Interviewer: What chemical problem does this site pose?

Designer: The target, a RelE/ParE family toxin from Gammaproteobacteria, presents strands that mix greasy and polar side chains, bordered by loops. A binder has to cover the greasy parts while satisfying exposed hydrogen-bonding groups. Every structure and binding verdict here comes from computation, not measurement.

Interviewer: The target reads: MKVVATKSFIKSKKKLHKNQIIDLNKAVKKIIANPLIGERKKYDLDFLRVYKFKMAKQLTLLAYSYSENSLILTLIDFGAHENFYQRLQRKNMN

The starting binder, a minibinder, reads: DEDSEEMRKIVREIIEEMRKELKKEGDEEGRELIKEMIEYIRELMEKYHGEIDPFVFYQKLQKRFENHDNNKVVKKMFKIIVKRLFVKVN

This is the structural model for those sequences.
Amino acid sequence: MKVVATKSFIKSKKKLHKNQIIDLNKAVKKIIANPLIGERKKYDLDFLRVYKFKMAKQLTLLAYSYSENSLILTLIDFGAHENFYQRLQRKNMN
Amino acid sequence: DEDSEEMRKIVREIIEEMRKELKKEGDEEGRELIKEMIEYIRELMEKYHGEIDPFVFYQKLQKRFENHDNNKVVKKMFKIIVKRLFVKVN
């Protein structure tokens, strides 16, 4: 399985402190171990999934896409629960 | 701007690599699929004036070719796209 990330994900990760990065990496490892763990979202993207986790005690959503046919996991972005879905939808509707 | 210029460069590299694979592809159906993908990529870049978000670009390509997602040539082309478009994670 190949794991890739968007530039948005990389930029978001660069803003984090070390304790936040530890929690993010744990969440990514859980997704890699089971790419179907995240809740599937129907808004315009058949393969968009969202995984909920705690990052330095803050509820955080990690958006990713998984293609079983190509075995490619794409880390899209993460953020706090409020407005996160709205930001993802705006990017994808353009 | 710099993001749009980078995206145009990435797309040129994707198309160049697809053309190399087109020359090597011995199967007629495979060659036609590569040609269709190159044409669609050019249509996307023209429609959005080269200012398309990389993930949106990827999603539109996945949607357009979803009926061929088991085709080995199409899978190979998506590996090229992903390699150029996204950052590998260790």

The first step is D53P. Binder loop residue D53 has no lasting target contact. Does predicted binding go down?

Designer: No, it stays level. Proline only grazes target K91, and the starting design remains the current lead.

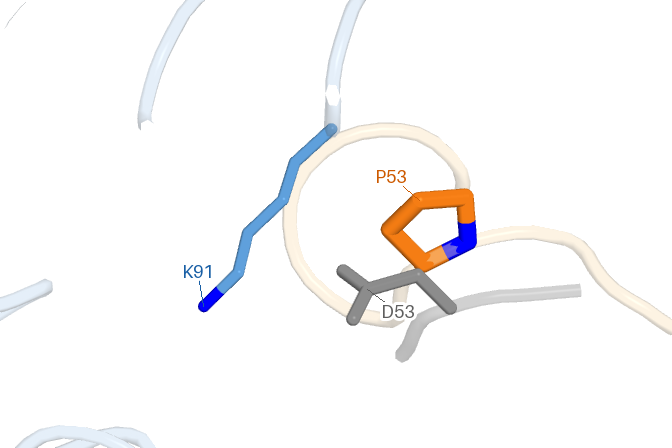
D53P near target K91, with the old side chain gray, the new one orange and target residues blue. The close-ups each come from a single predicted structure, whose polar contacts are dashed; the text follows the consensus of the predictions, so the two can differ.

Interviewer: K79, in the binder's fourth helix, also lacks a steady partner. True or false: K79H would boost affinity.

Designer: True, predicted affinity rises sharply, and the swap is kept. Histidine lies against target K2 and I72 and hydrogen-bonds to the S70 backbone. A compact, mostly neutral ring probably suits a spot beside a target lysine better than another positive charge.

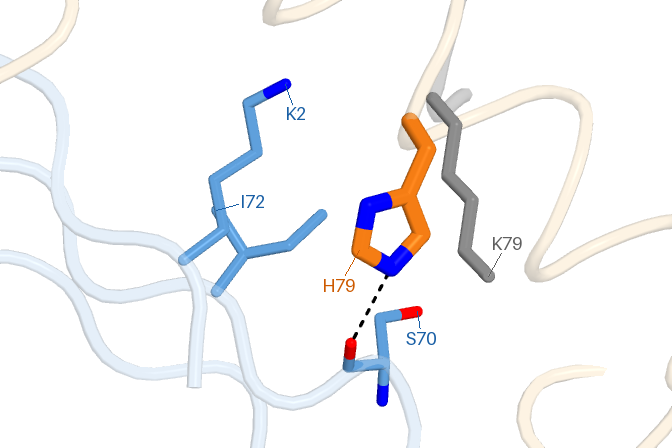
K79H with target K2, S70 and I72.

Interviewer: Q62, in the binder's third helix, rests on target F47. Does Q62E make a weaker binder?

Designer: Yes, far weaker in the prediction. Glutamate only skims target F47 and S67, and binder H79 and V82 lose target K2. The charge may be poorly accommodated in this arrangement.

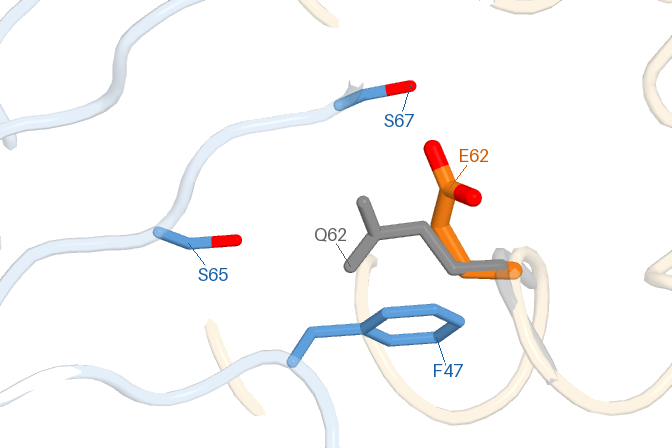
Q62E with target F47, S65 and S67.

Interviewer: Next is Q62E+F78L, where F78, in the fourth helix, brushes target S70 and I72. Is affinity intact?

Designer: No, computed affinity drops steeply. E62 hardly reaches target S67, L78 has no steady partner, and packing against target N69 loosens. Q62E alone does similar damage, so leucine can't be singled out.

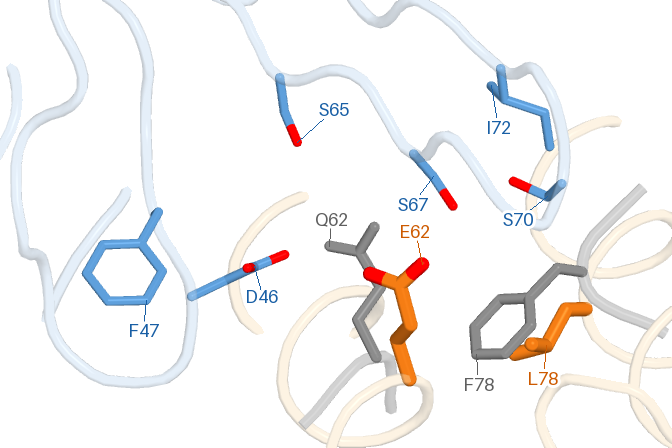
Q62E+F78L with target F47, S67, S70 and I72.

Interviewer: Evaluate D53P on the current lead, where D53 grazes target K91: better, worse or equivalent?

Designer: Equivalent, as modelled. Proline meets target N94, while binder F55 loses target T74. The swap isn't kept.

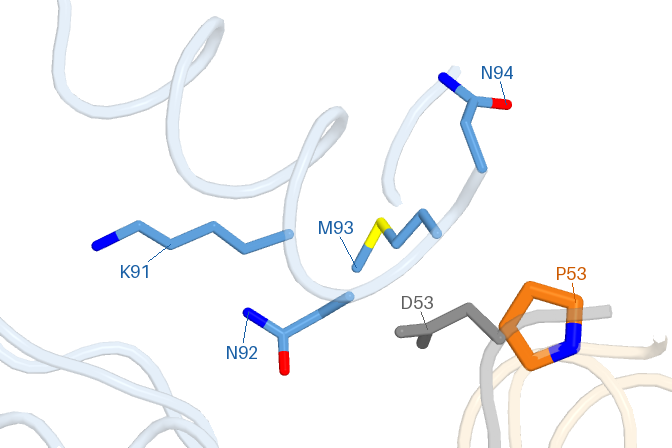
D53P with target K91, N92, M93 and N94.

Interviewer: Now D53P+K88P. K88, in the binder's tail, lightly touches target V3 and V4. Does binding go down?

Designer: No, it is predicted to go up, and both swaps are kept. P53 meets target N94, binder V56 gains target M93, and P88 keeps the same light contacts. Since D53P alone is neutral, K88P seems to matter, alone or with it, perhaps by stiffening the tail where it pairs with a target strand.

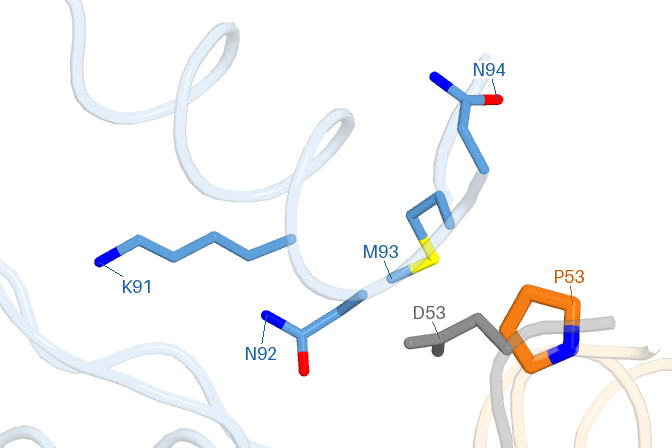
D53P with target K91, N92, M93 and N94.

Interviewer: Binder Q62 now only skims target S65 and S67. True or false: Q62E would boost affinity here.

Designer: False; expected affinity stays level, so glutamine remains. Glutamate reaches target F47 and hydrogen-bonds to S67 and S70, but binder D69 and K75 lose their bonds to target N69. Its effect apparently depends on the surrounding design.

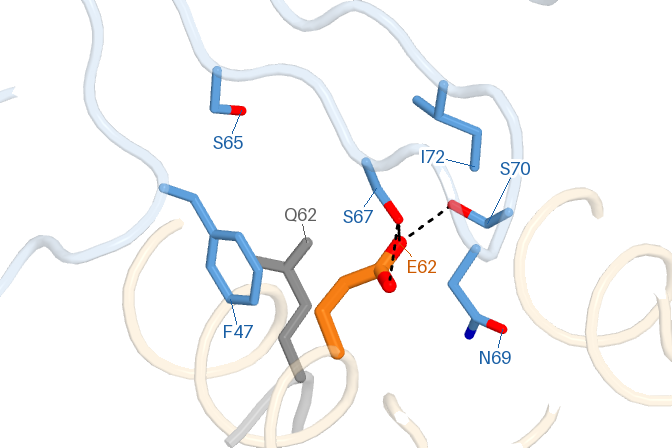
Q62E with target F47, S67 and S70.

Interviewer: In the binder, Y58 brushes target S67, I72 and T74, and loop residue N70 brushes target N69. Does Y58N+N70H weaken binding?

Designer: Yes, it is modelled as weaker. N58 loses touch with the target, while H70 still just brushes it. Removing the ring may leave a gap, but neither swap is isolated.

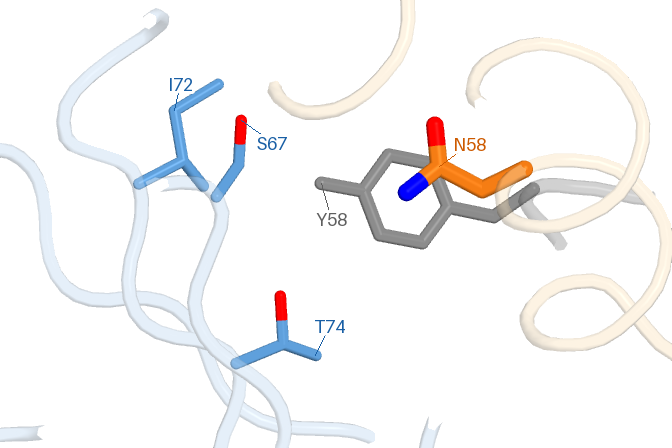
Y58N with target S67, I72 and T74.

Interviewer: Binder loop residue D69 lies against target N69 and hydrogen-bonds to it. Does D69E leave affinity intact?

Designer: No, predicted affinity drops. Glutamate makes the same contacts, so they don't explain the loss.

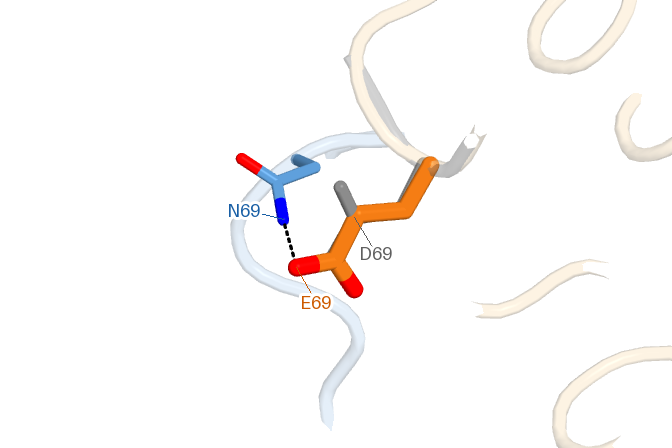
D69E with target N69.

Interviewer: E6, in the binder's first helix, forms a salt bridge with target K7. Tail residue V89 pairs its backbone with target V3 and covers V3, V4 and A5. How does E6M+V89Y rate?

Designer: A worse binder, by prediction. Tyrosine adds target F9, I10 and L75 and a hydrogen bond to K13, but the K7 bridge goes and binder V87 loses target I10. Either swap could be responsible; extra contacts guarantee nothing.

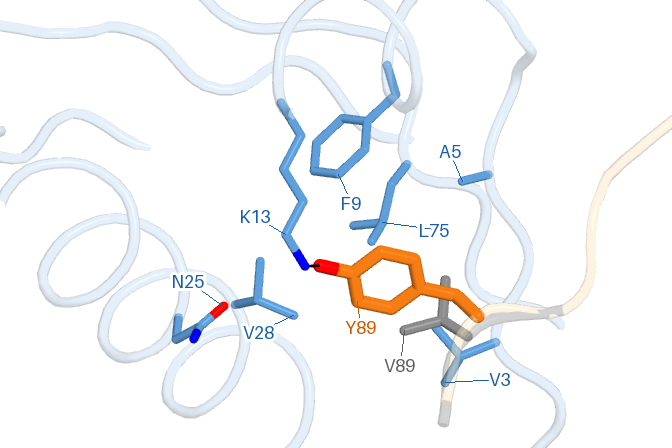
V89Y with target V3, A5, F9, K13 and L75.

Interviewer: Binder F86, near the tail, covers target V4, T6 and T74. After F86L, does binding go down?

Designer: Yes, predicted binding falls heavily, and the binder can no longer be placed reliably. Leucine is greasy too, so the ring's size and flat shape probably matter.

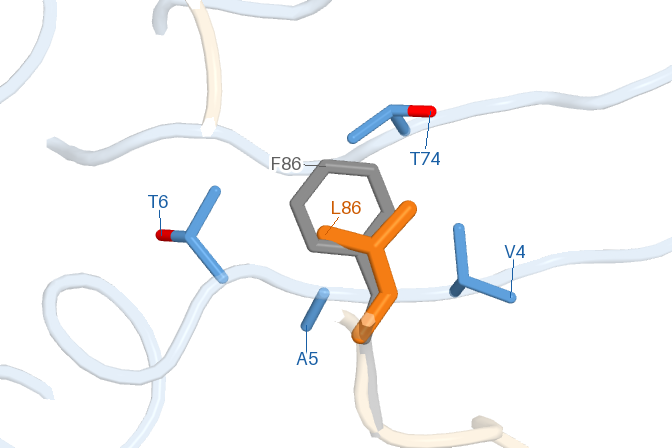
F86L with target V4, A5, T6 and T74.

Interviewer: V56, in the third helix, rests on target M93, and V89 still lies along target V3 to A5. True or false: V56I+V89A would boost affinity.

Designer: False; computed affinity goes down. Isoleucine only grazes target N92 and M93, alanine loses target A5, and binder V87 loses target I10. Both sites seem looser, so the blame is unresolved.

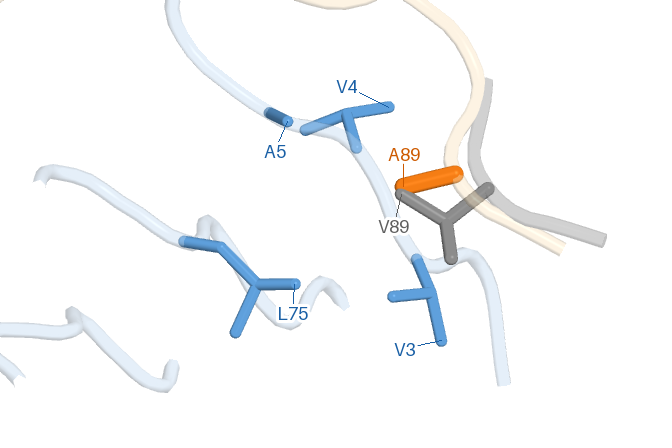
V89A with target V3, V4, A5 and L75.

Interviewer: F55, in the third helix, contacts target S65, I76 and M93. Does F55L make a weaker binder?

Designer: No, a stronger one in the prediction, and it joins the current lead. Leucine nestles among target F47, I76 and N92, and binder Q59 also reaches F47. The smaller side chain may let the helix seat better.

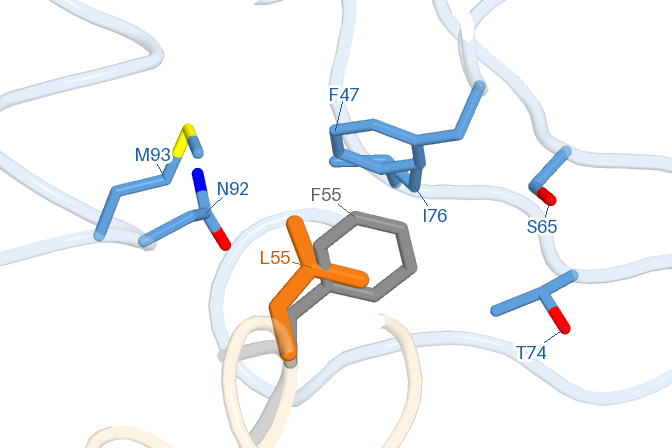
F55L with target F47, S65, I76, N92 and M93.

Interviewer: With L55 sitting there and binder Y58 brushing target S67, I72 and T74, does L55I+Y58T leave affinity intact?

Designer: No, expected affinity drops. Isoleucine keeps target I76 and N92 but loses F47, and threonine has no lasting contact. Either loss could matter, and both new residues branch near the backbone, which helices tend to dislike.

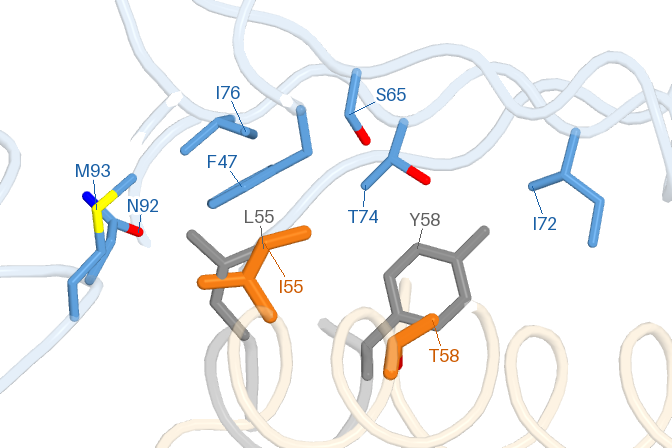
L55I+Y58T with target F47, I72, T74, I76 and N92.

Interviewer: In the binder's fourth helix, N71 has no steady partner and F78 brushes target S70 and I72. Is N71K+F78L better, worse or equivalent?

Designer: Better, as modelled, and both are kept. K71 leans on target N69, while L78 stays in light contact. Binder Y58 settles against target I72, Q62 against S67, and E66 gains a backbone hydrogen bond to N69. The helices may fit more snugly, though neither swap earns the credit alone.

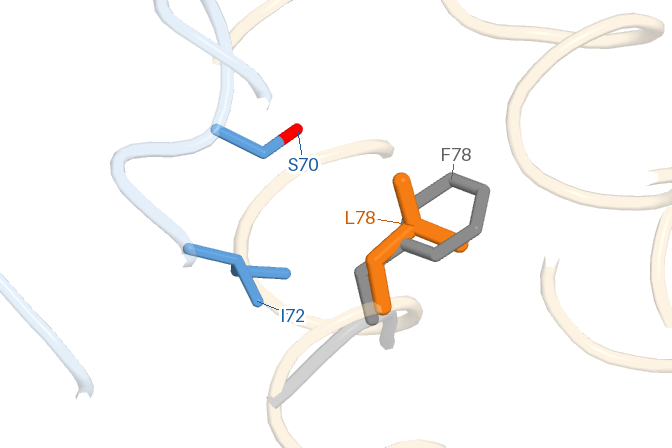
F78L with target S70 and I72.

Interviewer: Binder Q59, in the third helix, rests on target F47. After Q59M, does binding go down?

Designer: No, predicted binding holds level. Methionine keeps F47 and adds target M93 without evident benefit, so glutamine stays.

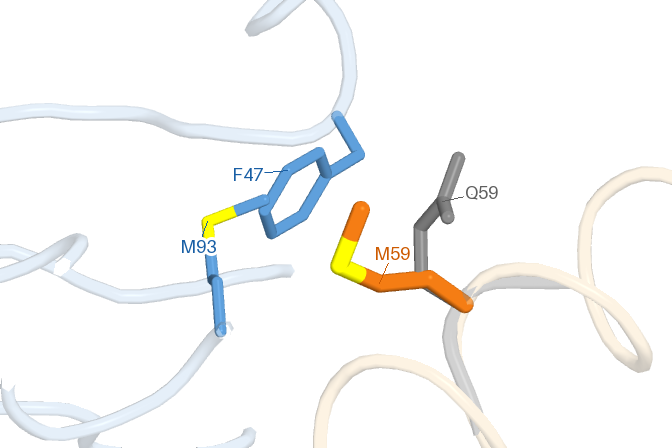
Q59M with target F47 and M93.

Interviewer: Binder Q62 lies against target S67, and F86 covers target V4, T6 and T74. True or false: Q62A+F86Q would boost affinity.

Designer: False; computed affinity plunges, and no trustworthy placement emerges. Losing the ring is the likely cause, given F86L, but Q62A may contribute.

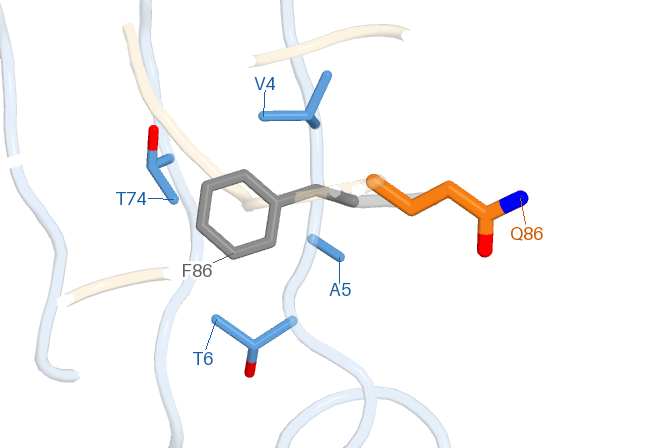
F86Q laid onto the earlier design's pose, with target V4, A5, T6 and T74.

Interviewer: Binder L55 sits among target F47, I76 and N92. Does L55H make a weaker binder?

Designer: Yes, much weaker by prediction. Histidine keeps target I76 and hydrogen-bonds to N92, but loses F47. The binder shifts, pulling its V56 and Y58 off their partners. A polar ring probably suits this greasy spot poorly.

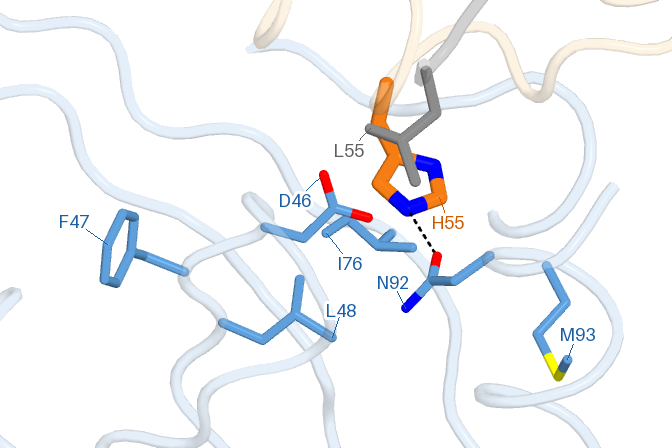
L55H with target F47, I76 and N92.

Interviewer: Binder V89 pairs with target V3 and covers V3, V4 and A5. Does V89L leave affinity intact?

Designer: Yes, modelled affinity is intact. The backbone pairing survives and binder N90 gains hydrogen bonds to target M1 and K2, but packing against target V4 and K2 thins. These changes may cancel, and valine stays.

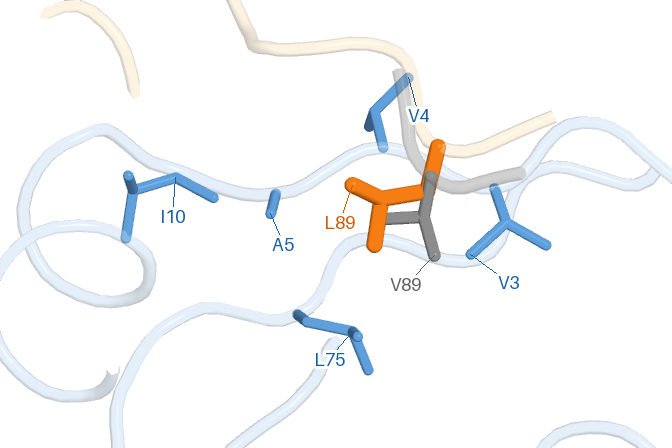
V89L with target V3, V4, A5, I10 and L75.

Interviewer: Which design comes out best overall?

Designer: The one carrying D53P+F55L+N71K+F78L+K79H+K88P. It is predicted to bind far better than the start, with a confidently modelled interface.

Its sequence is: DEDSEEMRKIVREIIEEMRKELKKEGDEEGRELIKEMIEYIRELMEKYHGEIPPLVFYQKLQKRFENHDNKKVVKKMLHIIVKRLFVPVN

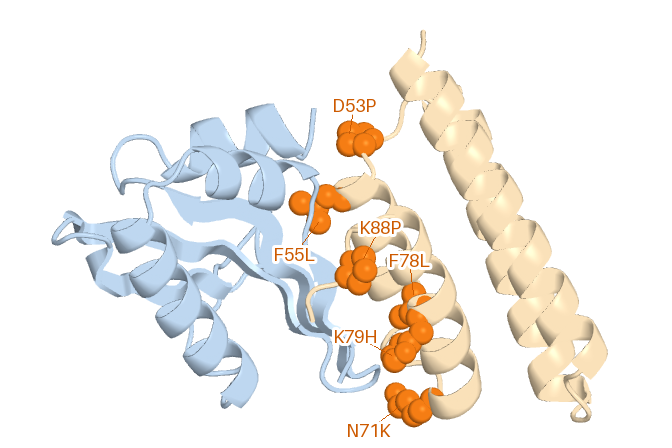
The whole final complex, target pale blue and binder pale orange, with side chains that differ from the start as orange spheres.

Interviewer: What does this target want from a binder?

Designer: The predictions favor a tail whose backbone pairs with target A5 and V3 through binder positions 87 and 89, with valine or leucine at 89. They favor phenylalanine at 86 over target V4, T6 and T74, histidine at 79 beside target K2, S70 and I72, and leucine at 55 among target F47, I76 and N92. Prolines at 53 and 88 help as a pair, as do K71 and L78.

They argue against replacing the ring at 86, putting histidine at 55, or lengthening D69. Glutamate at 62 is neutral at best. Shrinking Y58 or giving up E6 also looks unwise, though that evidence comes only from combined swaps.